Researcher: One glutamate stands out on this target, a UspA domain-containing protein from Streptomycetaceae, because several binder loops meet around it. What are the two chains?

Modeller: The target sequence is: MRVVVGVSGSPGSLAALHRAVAEARRAAERGGAAQVLALHAWEPPGGEFGYRRSPFPPLLSAVREEAERRLREAVAETGADRAGVPVTALTVRAAPATALLTAADRPDDLLVLGPAGTWWHRGLRASVPAHCVRRSRCPVLVVPRPELALLLDGLTRRAVDAELRDLVARG
The starting design, a nanobody, is: QVQLQESGGGLVQAGGSLRLSCAASGSLSRLSVMGWYRQAPGKQRELVAVITSVKTEYADSVKGRFTISRDNAKNTVYLQMDSLRPEDTAVYYCNAENLFSDDEEYWGQGTQVTVSS

This is the structural model for those sequences.
């Protein structure tokens, strides 16, 4: 069993990486072979169409090396490289959904994704998770935004609002 | 959100030097790939130089004459341009992006560099 996970460095994608490791460990505990494929998709600055109008291969190597460094940092931050299952980190020059679907191409694979958040700035409504679910040949698991991060956001805002009200009242 | 503003362009004689600056209005800490691009009238925008956390790369046409650097404390990227030629005449644009987020790519509005023969 290969557990394929998309990693973007966001808290949601790191939660997805943690879940992917957990799924692989559970499969290994049942006596099956299991591994994690941690995948980061990247494109050149200005996008593929912009790059192709004035190609410059040294740009691609510089960007790929930086992407590899960032992916290794994400794997180390989660402890995934010390989790007791094989973890392979890959960077792929492609759109995220294309990279993930190409990598998770076996029926016995599991595709693990973080929440769709980062594609909204381009006006696209079709999210990477939705695209993967429609096209995947294997099960897809979408990990929600971590509950603790949502709780902390709410608690922090309430605490700041309460402190501000208290300051005004003493005023 | 980050806004980029280039400065330091102008008119200079061939063989002269200019230093371009790209100031960011926000933190550059998440932006892992930064670069300078240029566009001459009637031509496509092309890469001049790129800087990452691990290396720098230059277009062949500027290698040995131009130097890219960054100062994270000042949230600024620089392009030192020496031995300028008329062919370097263009609008120069700063770019910065976070490879882990496709909504964190930023472009400046550009600064004109004109090199007279």
């Amino acid at each position: 069993m290969r557990v394929v996970v998309g990693v973007s460095g966001s808290p949601g994608s790191l939660a997805a990486l943690h879940r992917a490791v957990a799924e692989a460990r559970r499969a290994a505990e049942r006596g099956g072979a299991a591994q994690v494929l941690a995948l980061h998709a990247w494109e050149p600055p200005g996008g593929e169409f912009g790059y192709r109008r004035s190609p410059f291969p040294p740009l691609l190597s510089a960007v790929r090396e930086e992407a590899e460094r960032r992916l290794r940092e994400a794997v180390a931050e989660t402890g995934a490289d010390r989790a007791g299952v094989p973890v392979t980190a890959l960077t792929v020059r492609a759109a995220p959904a294309t990279a993930l679907l190409t990598a998770a191409d076996r029926p016995d694979d599991l595709l693990v994704l973080g929440p769709a958040g980062t594609w909204w700035h381009r006006g696209l409504r079709a999210s990477v998770p939705a695209h993967c679910v429609r096209r995947s040949r294997c099960p897809v698991l979408v990990v929600p935004r971590p509950e603790l991060a949502l709780l902390l956001d709410g608690l922090t805002r309430r605490a700041v609002d309460a402190e501000l009200r208290d300051l005004v009242a003493r005023g | 959100q980050v806004q980029l503003q280039e400065s330091g362009g102008g008119l200079v004689q061939a063989g002269g030097s200019l230093r371009l600056s790209c100031a960011a209005s926000g933190s550059l800490s998440r932006l892992s790939v930064m670069g300078w691009y240029r566009q001459a009238p009637g031509k496509q925008r092309e890469l001049v130089a790129v800087i990452t956390s691990v290396k720098t790369e230059y277009a062949d046409s500027v290698k040995g004459r131009f130097t890219i650097s960054r100062d994270n404390a000042k949230n600024t990227v620089y392009l030192q341009m020496d031995s300028l030629r008329p062919e370097d005449t263009a609008v120069y644009y700063c770019n910065a992006e976070n490879l882990f987020s496709d909504d964190e790519e930023y472009w400046g509005q550009g600064t004109q560099v004109t090199v007279s023969s």
That glutamate is the target's Glu66. The binder's Ser32, Thr52, Ser53 and Leu99 all touch it. Nearby, Lys55 pairs with the target's Glu65, Val50 and Leu47 cover Leu59, and Phe100 reaches Arg70 and Leu71. All of this is computed: the structures are models, and each outcome is a predicted shift in binding that nobody has measured.

Researcher: Start with CDR2. How should Thr52→Ser rank against the working design in binding the target?

Modeller: Far below it, by prediction, so the working design stays. Thr52 packs against the target's Ala62 and Glu66. With serine the model finds no dependable pose, so there are no new contacts to read. Serine lacks threonine's methyl group, and losing that small nonpolar contact with Ala62 may be part of the cause.

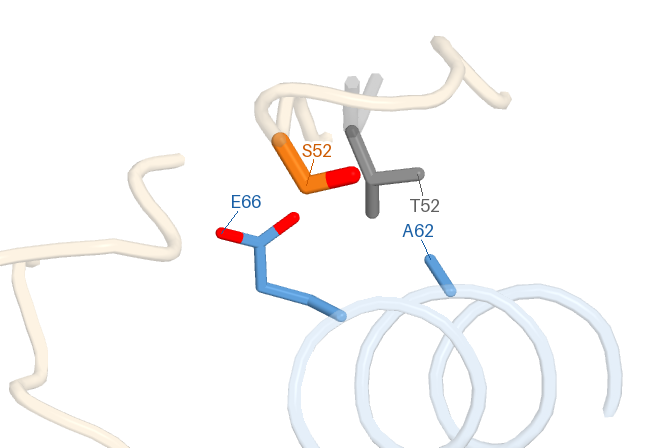
Thr52→Ser, with the old side chain in gray, the new one in orange and the target's Ala62 and Glu66 in blue. These views use one predicted model apiece and draw its polar contacts as dashes; the text goes by what most predictions agree on, which may be fewer bonds.

Researcher: Now CDR3. What does Asp102→Glu do to affinity for the target?

Modeller: It is predicted to leave it about the same, and the working design is kept. Asp102 only grazes the target's Arg122; Glu102 grazes Arg122 and Ser8. The substitution keeps the negative charge and adds a little length, which probably matters little where contact is so light.

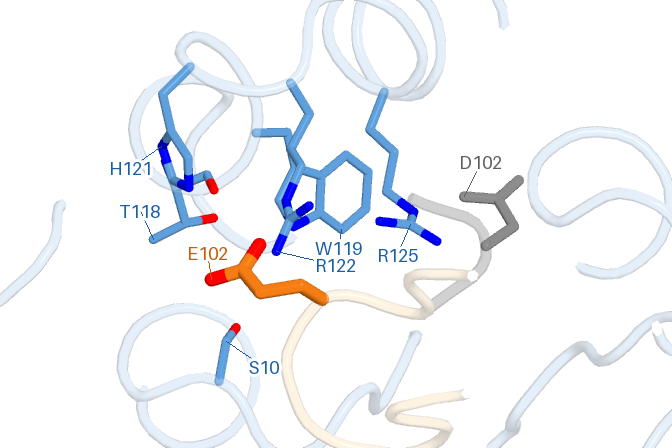
Asp102→Glu, with the old binder laid onto the new pose, near the target's Ser10, Thr118, Trp119, His121, Arg122 and Arg125.

Researcher: Would Thr52→Ser + Ser53→Pro + Glu105→Asp tighten or loosen the grip?

Modeller: Loosen it severely, the model expects; none of the three is carried forward. In the working design, Ser53 hydrogen-bonds to the target's Glu66 through its backbone and to Glu66 and Arg69 through its side chain, while Glu105's side chain bonds to the backbone of Gly46. No reliable pose emerges for the variant. Thr52→Ser already scored far worse alone, so this trial cannot say what the other two contribute.

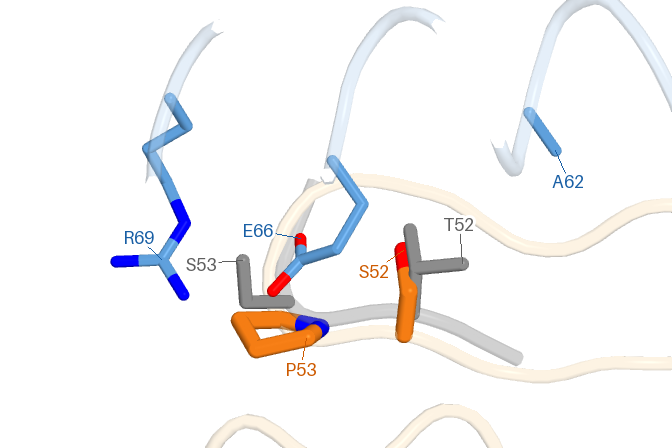
Ser53→Pro and Thr52→Ser, laid onto the earlier design's pose, near the target's Ala62, Glu66 and Arg69.

Researcher: Back to position 102. Would Asp102→His hurt how this binder sticks?

Modeller: Probably not: the prediction is roughly no change, and the working design stands. His102 packs on the target's Pro96 and Trp119, where aspartate had only a slight touch on Arg122. Those added contacts bring no predicted gain, perhaps because they lie at the edge of the interface.

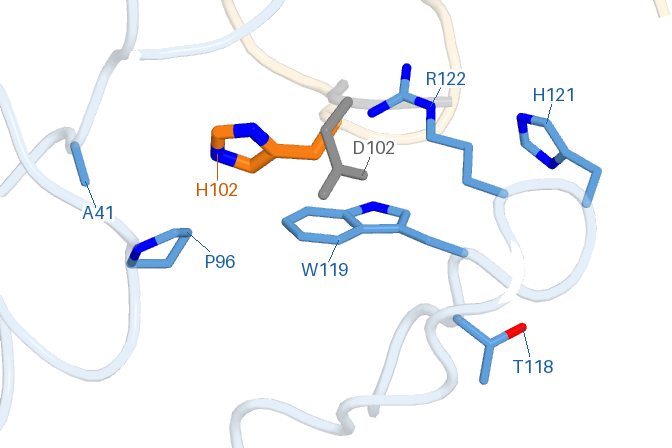
Asp102→His near the target's Ala41, Pro96, Thr118, Trp119, His121 and Arg122.

Researcher: In CDR2, is Lys55→Leu an improvement or a regression over the working design?

Modeller: A large regression, as predicted, and it is dropped. Lys55 forms a salt bridge with the target's Glu65 and packs on Ala62. Leucine could still offer Ala62 a nonpolar surface, but it has no charge to pair with Glu65, a likely reason for the fall. The variant's own pose is not trustworthy.

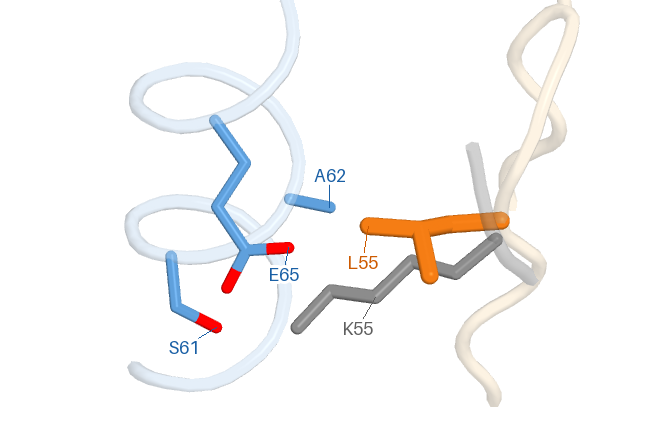
Lys55→Leu, laid onto the earlier design's pose, near the target's Ser61, Ala62 and Glu65.

Researcher: Where would Val33→Met, in CDR1, rank?

Modeller: Far below the working design, which therefore remains, again by prediction. Val33 packs on the target's Val63. Methionine is also nonpolar, so polarity is not the problem; its longer side chain may not fit. Without a confident pose, that stays a guess.

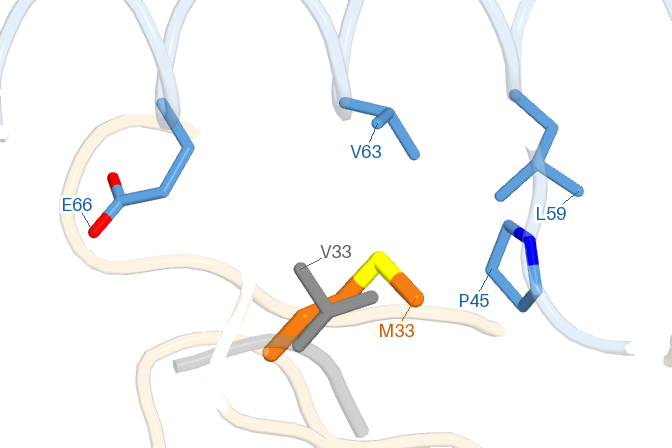
Val33→Met near the target's Pro45, Leu59, Val63 and Glu66.

Researcher: What does Asn95→Ile, at the start of CDR3, do to affinity?

Modeller: It is predicted to reduce it, so asparagine stays. The contacts suggest otherwise: Asn95 hardly meets the target's Pro45, whereas Ile95 packs on it, and the binder's Tyr37 gains a hydrogen bond to that proline's backbone. Nothing in the contact list accounts for the loss. More contacts need not mean better predicted binding.

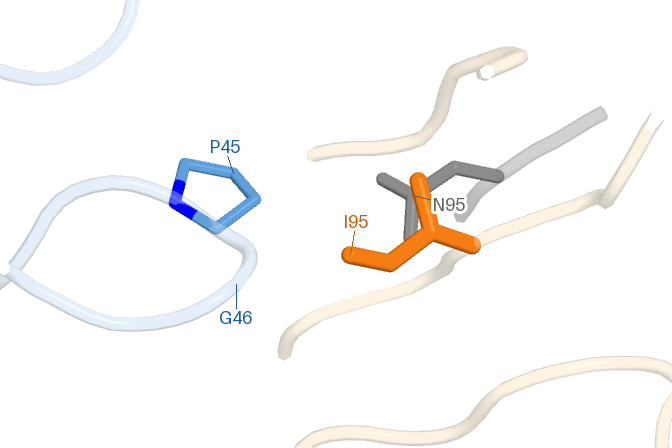
Asn95→Ile near the target's Pro45 and Gly46.

Researcher: Would Val50→Thr, in CDR2, tighten or loosen the hold?

Modeller: Loosen it, according to the model, and valine is retained. Both side chains pack on the target's Leu59. The two are similar in size, but threonine puts a hydroxyl where valine has a methyl, and that polarity probably suits a greasy leucine less well.

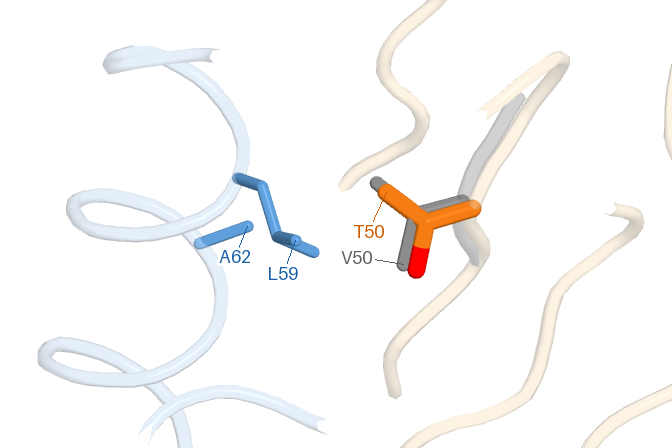
Val50→Thr near the target's Leu59 and Ala62.

Researcher: Position 102 once more. Would Asp102→Asn hurt binding?

Modeller: Yes, badly, by prediction; the working design is unchanged. This is hard to explain. Aspartate makes only a faint contact with the target's Arg122, and the variant has no dependable pose. Loss of negative charge cannot be the whole story, since histidine held level here.

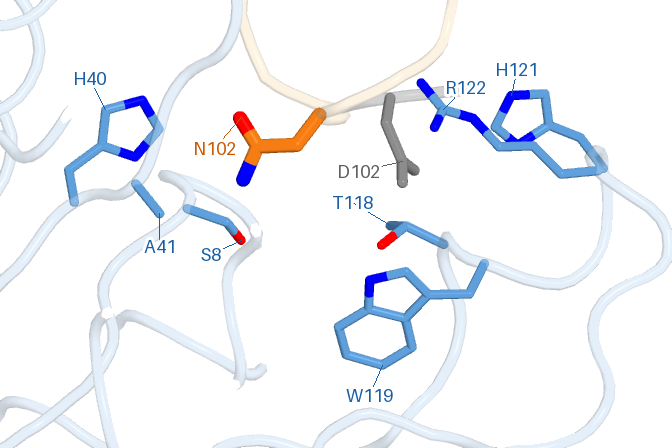
Asp102→Asn, laid onto the earlier design's pose, near the target's Ser8, His40, Ala41, Thr118, Trp119, His121 and Arg122.

Researcher: Glu105→Gln, late in CDR3: improvement or regression?

Modeller: A predicted regression, so glutamate stays. Glu105's side chain hydrogen-bonds to the backbone of the target's Gly46. Gln105 loses that bond and merely brushes Arg122. Glutamine is nearly the same size but uncharged, and the lost bond is the likeliest cause. A new salt bridge between the binder's Glu97 and Arg122 does not make up for it.

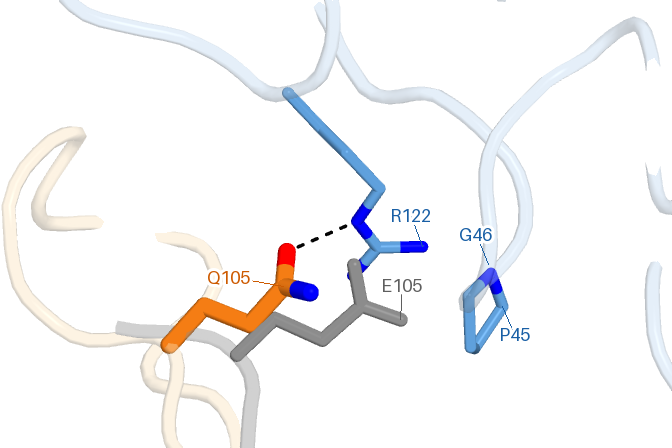
Glu105→Gln near the target's Pro45, Gly46 and Arg122.

Researcher: How does Ser32→Gly, in CDR1, rank?

Modeller: About level with the working design, the prediction says, and the serine is kept. Ser32 packs on the target's Glu66; Gly32, with no side chain, only skims Glu66 and Arg70. That packing seems to contribute little here.

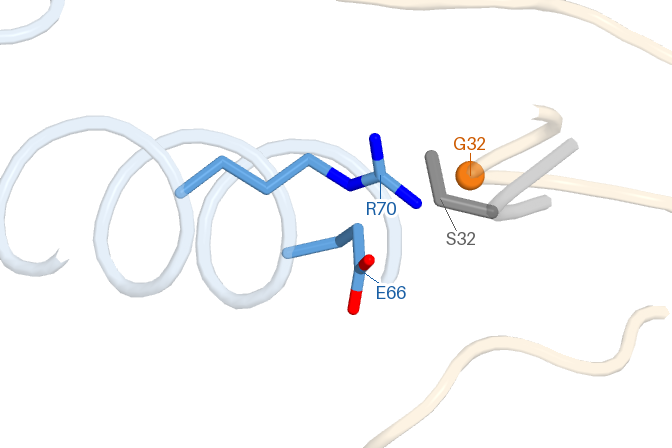
Ser32→Gly near the target's Glu66 and Arg70.

Researcher: What does Ser53→Lys + Glu97→Arg + Phe100→Lys do to affinity?

Modeller: It is predicted to cut it drastically, and all three are discarded. Ser53 bonds to the target's Glu66 and Arg69, Glu97 lies lightly against the Glu43 to Gly46 loop, and Phe100 packs on Ser8, Gly9, His40, Arg70 and Leu71. Lysine at 100 would swap an aromatic ring for a positive charge beside Arg70, a plausible problem. With three substitutions and no reliable pose, though, the blame cannot be divided.

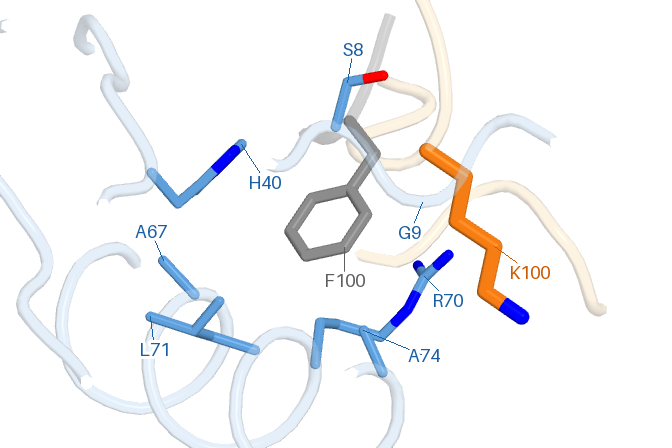
Phe100→Lys, laid onto the earlier design's pose, near the target's Ser8, Gly9, His40, Ala67, Arg70, Leu71 and Ala74.

Researcher: Would Asp103→Gly, in CDR3, tighten or loosen the grip?

Modeller: Tighten it, the model predicts, so Gly103 enters the working design. Asp103 packs on the target's His121; glycine barely reaches Arg122. Elsewhere, the binder's Glu105 now also packs on Pro45. The aspartate side chain looks dispensable, but the contacts do not clearly show why removing it helps.

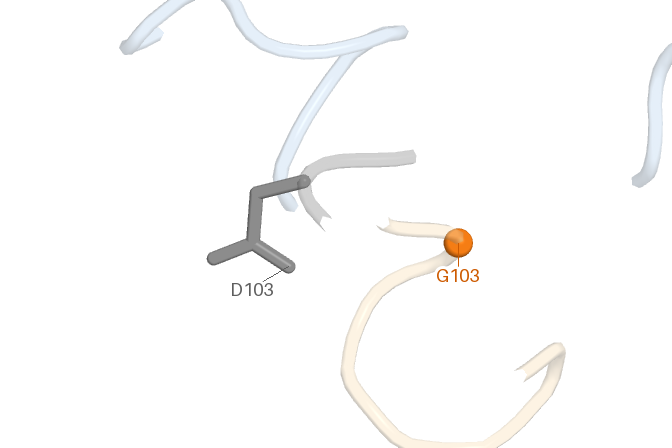
Asp103→Gly, with the old binder laid onto the new pose; no target residue lies close enough to be drawn.

Researcher: With Gly103 in place, would Met34→Leu + Glu97→Phe + Glu105→Asp hurt binding?

Modeller: No, it should help, by prediction, and all three are carried forward. Position 34, in CDR1, has no steady target contact before or after. Phe97 packs on the target's Glu43, Pro44 and Pro45, where Glu97 had only light contact; an aromatic ring suits prolines well. Asp105 keeps the side-chain bond to Gly46's backbone but loses the packing on Pro45. The phenylalanine is an attractive explanation, but the trial does not isolate it.

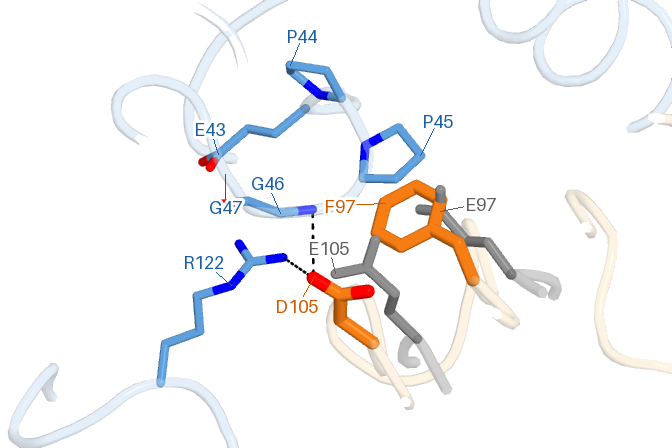
Glu105→Asp and Glu97→Phe near the target's Glu43, Pro44, Pro45, Gly46, Gly47 and Arg122.

Researcher: On that design, is Lys55→Ala an improvement or a regression?

Modeller: A regression, as modelled, so lysine remains. Lys55 now hydrogen-bonds to the target's Ser61, as well as pairing with Glu65 and packing on Ala62. Ala55 has no steady contact at all. Losing the charge pairing probably costs most, in keeping with the leucine result.

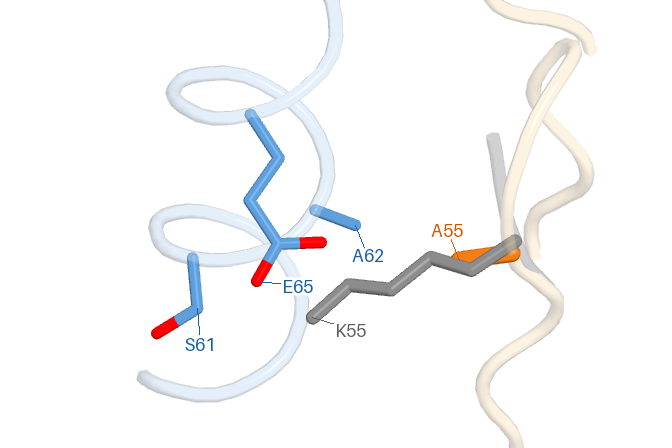
Lys55→Ala near the target's Ser61, Ala62 and Glu65.

Researcher: Where does Glu104→Trp, in CDR3, rank?

Modeller: Roughly level with the working design, by prediction, and it is not adopted. Glu104 has no steady target contact, while Trp104 packs on the target's Trp120. Even an aromatic pairing brings no predicted benefit there, and the contacts do not say why.

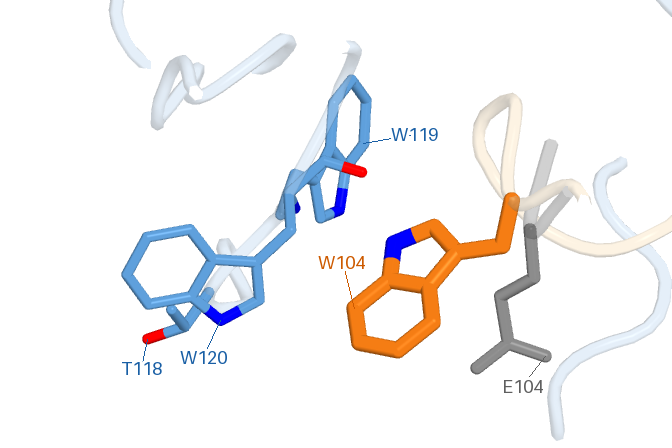
Glu104→Trp near the target's Thr118, Trp119 and Trp120.

Researcher: What does Leu99→Val, in CDR3, do to affinity?

Modeller: It is predicted to raise it, and Val99 joins the working design. Leu99 packs on the target's Trp42, Glu66 and Ala67. Val99 keeps those, adds Val63, and its backbone hydrogen-bonds to His40. Ser32 also gains a hydrogen bond to Glu66, and Arg30's backbone one to Arg70. The smaller nonpolar side chain may simply fit better.

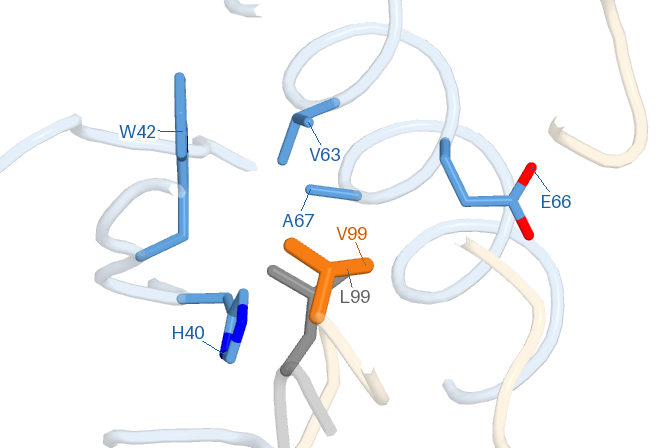
Leu99→Val near the target's His40, Trp42, Val63, Glu66 and Ala67.

Researcher: And Val50→Pro, on the design with Val99: tighter or looser?

Modeller: Looser, the model expects, so valine stays. Pro50 still packs on the target's Leu59 and adds Phe56, but nearby Thr52 loses its packing on Glu66, and Ser53 loses its backbone bond to Glu66. Proline's rigidity may disturb those neighbours.

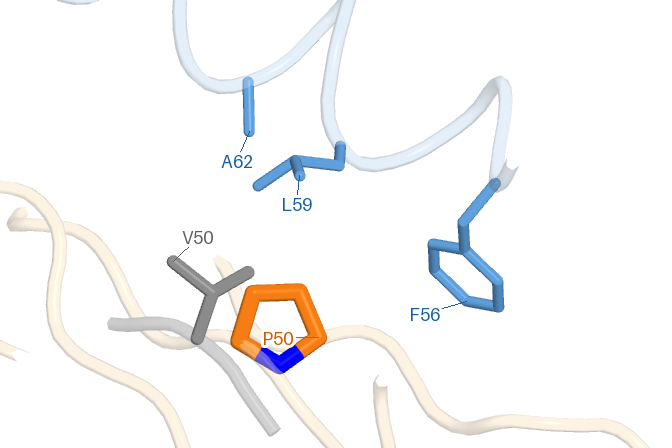
Val50→Pro near the target's Phe56, Leu59 and Ala62.

Researcher: Which design finishes on top?

Modeller: The one carrying Asp103→Gly, Met34→Leu, Glu97→Phe, Glu105→Asp and Leu99→Val, predicted to bind far better than the start: QVQLQESGGGLVQAGGSLRLSCAASGSLSRLSVLGWYRQAPGKQRELVAVITSVKTEYADSVKGRFTISRDNAKNTVYLQMDSLRPEDTAVYYCNAFNVFSDGEDYWGQGTQVTVSS

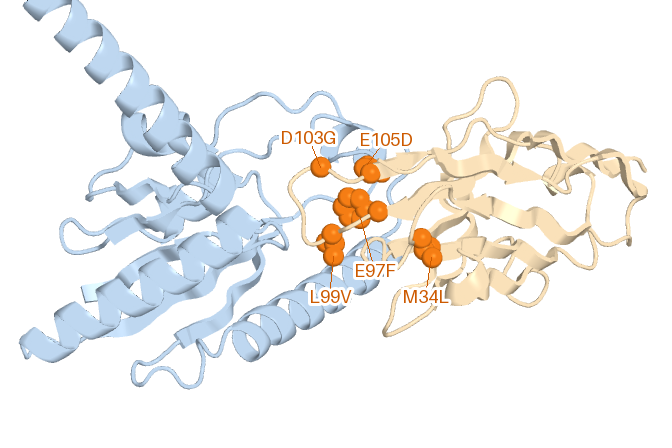
The whole final complex, target in pale blue and binder in pale orange, with the side chains that differ from the start as orange spheres.

Researcher: So what does this target want from a binder?

Modeller: The predictions favor a CDR2 that matches the target's helix closely. Position 55 needs a positive charge for Glu65; leucine and alanine both lose ground. Position 52 favors threonine over serine, and position 50 favors valine over threonine or proline, against Leu59. Ser53 bonds to Glu66 and Arg69 and looks worth keeping, though it was only ever changed alongside other residues.

In CDR1, valine at 33 is favored over methionine, while Ser32 tolerated glycine in the starting design. In CDR3, position 99 wants a compact nonpolar side chain, with valine ahead of leucine. Phe100 covers Arg70 and Leu71, and a lysine there is a poor bet, though untested alone. Position 105 should keep an acid that can bond to Gly46's backbone: glutamine falls short, and aspartate appears in the best design. An aromatic at 97 seems to suit Pro45, with credit shared among three substitutions.

Avoid swapping out Lys55's charge, and don't chase contacts for their own sake: isoleucine at 95 gained some and still fell. At the rim, glycine at 103 is favored over aspartate, tryptophan at 104 adds nothing, and position 102 accepts glutamate or histidine but, for no clear reason, not asparagine.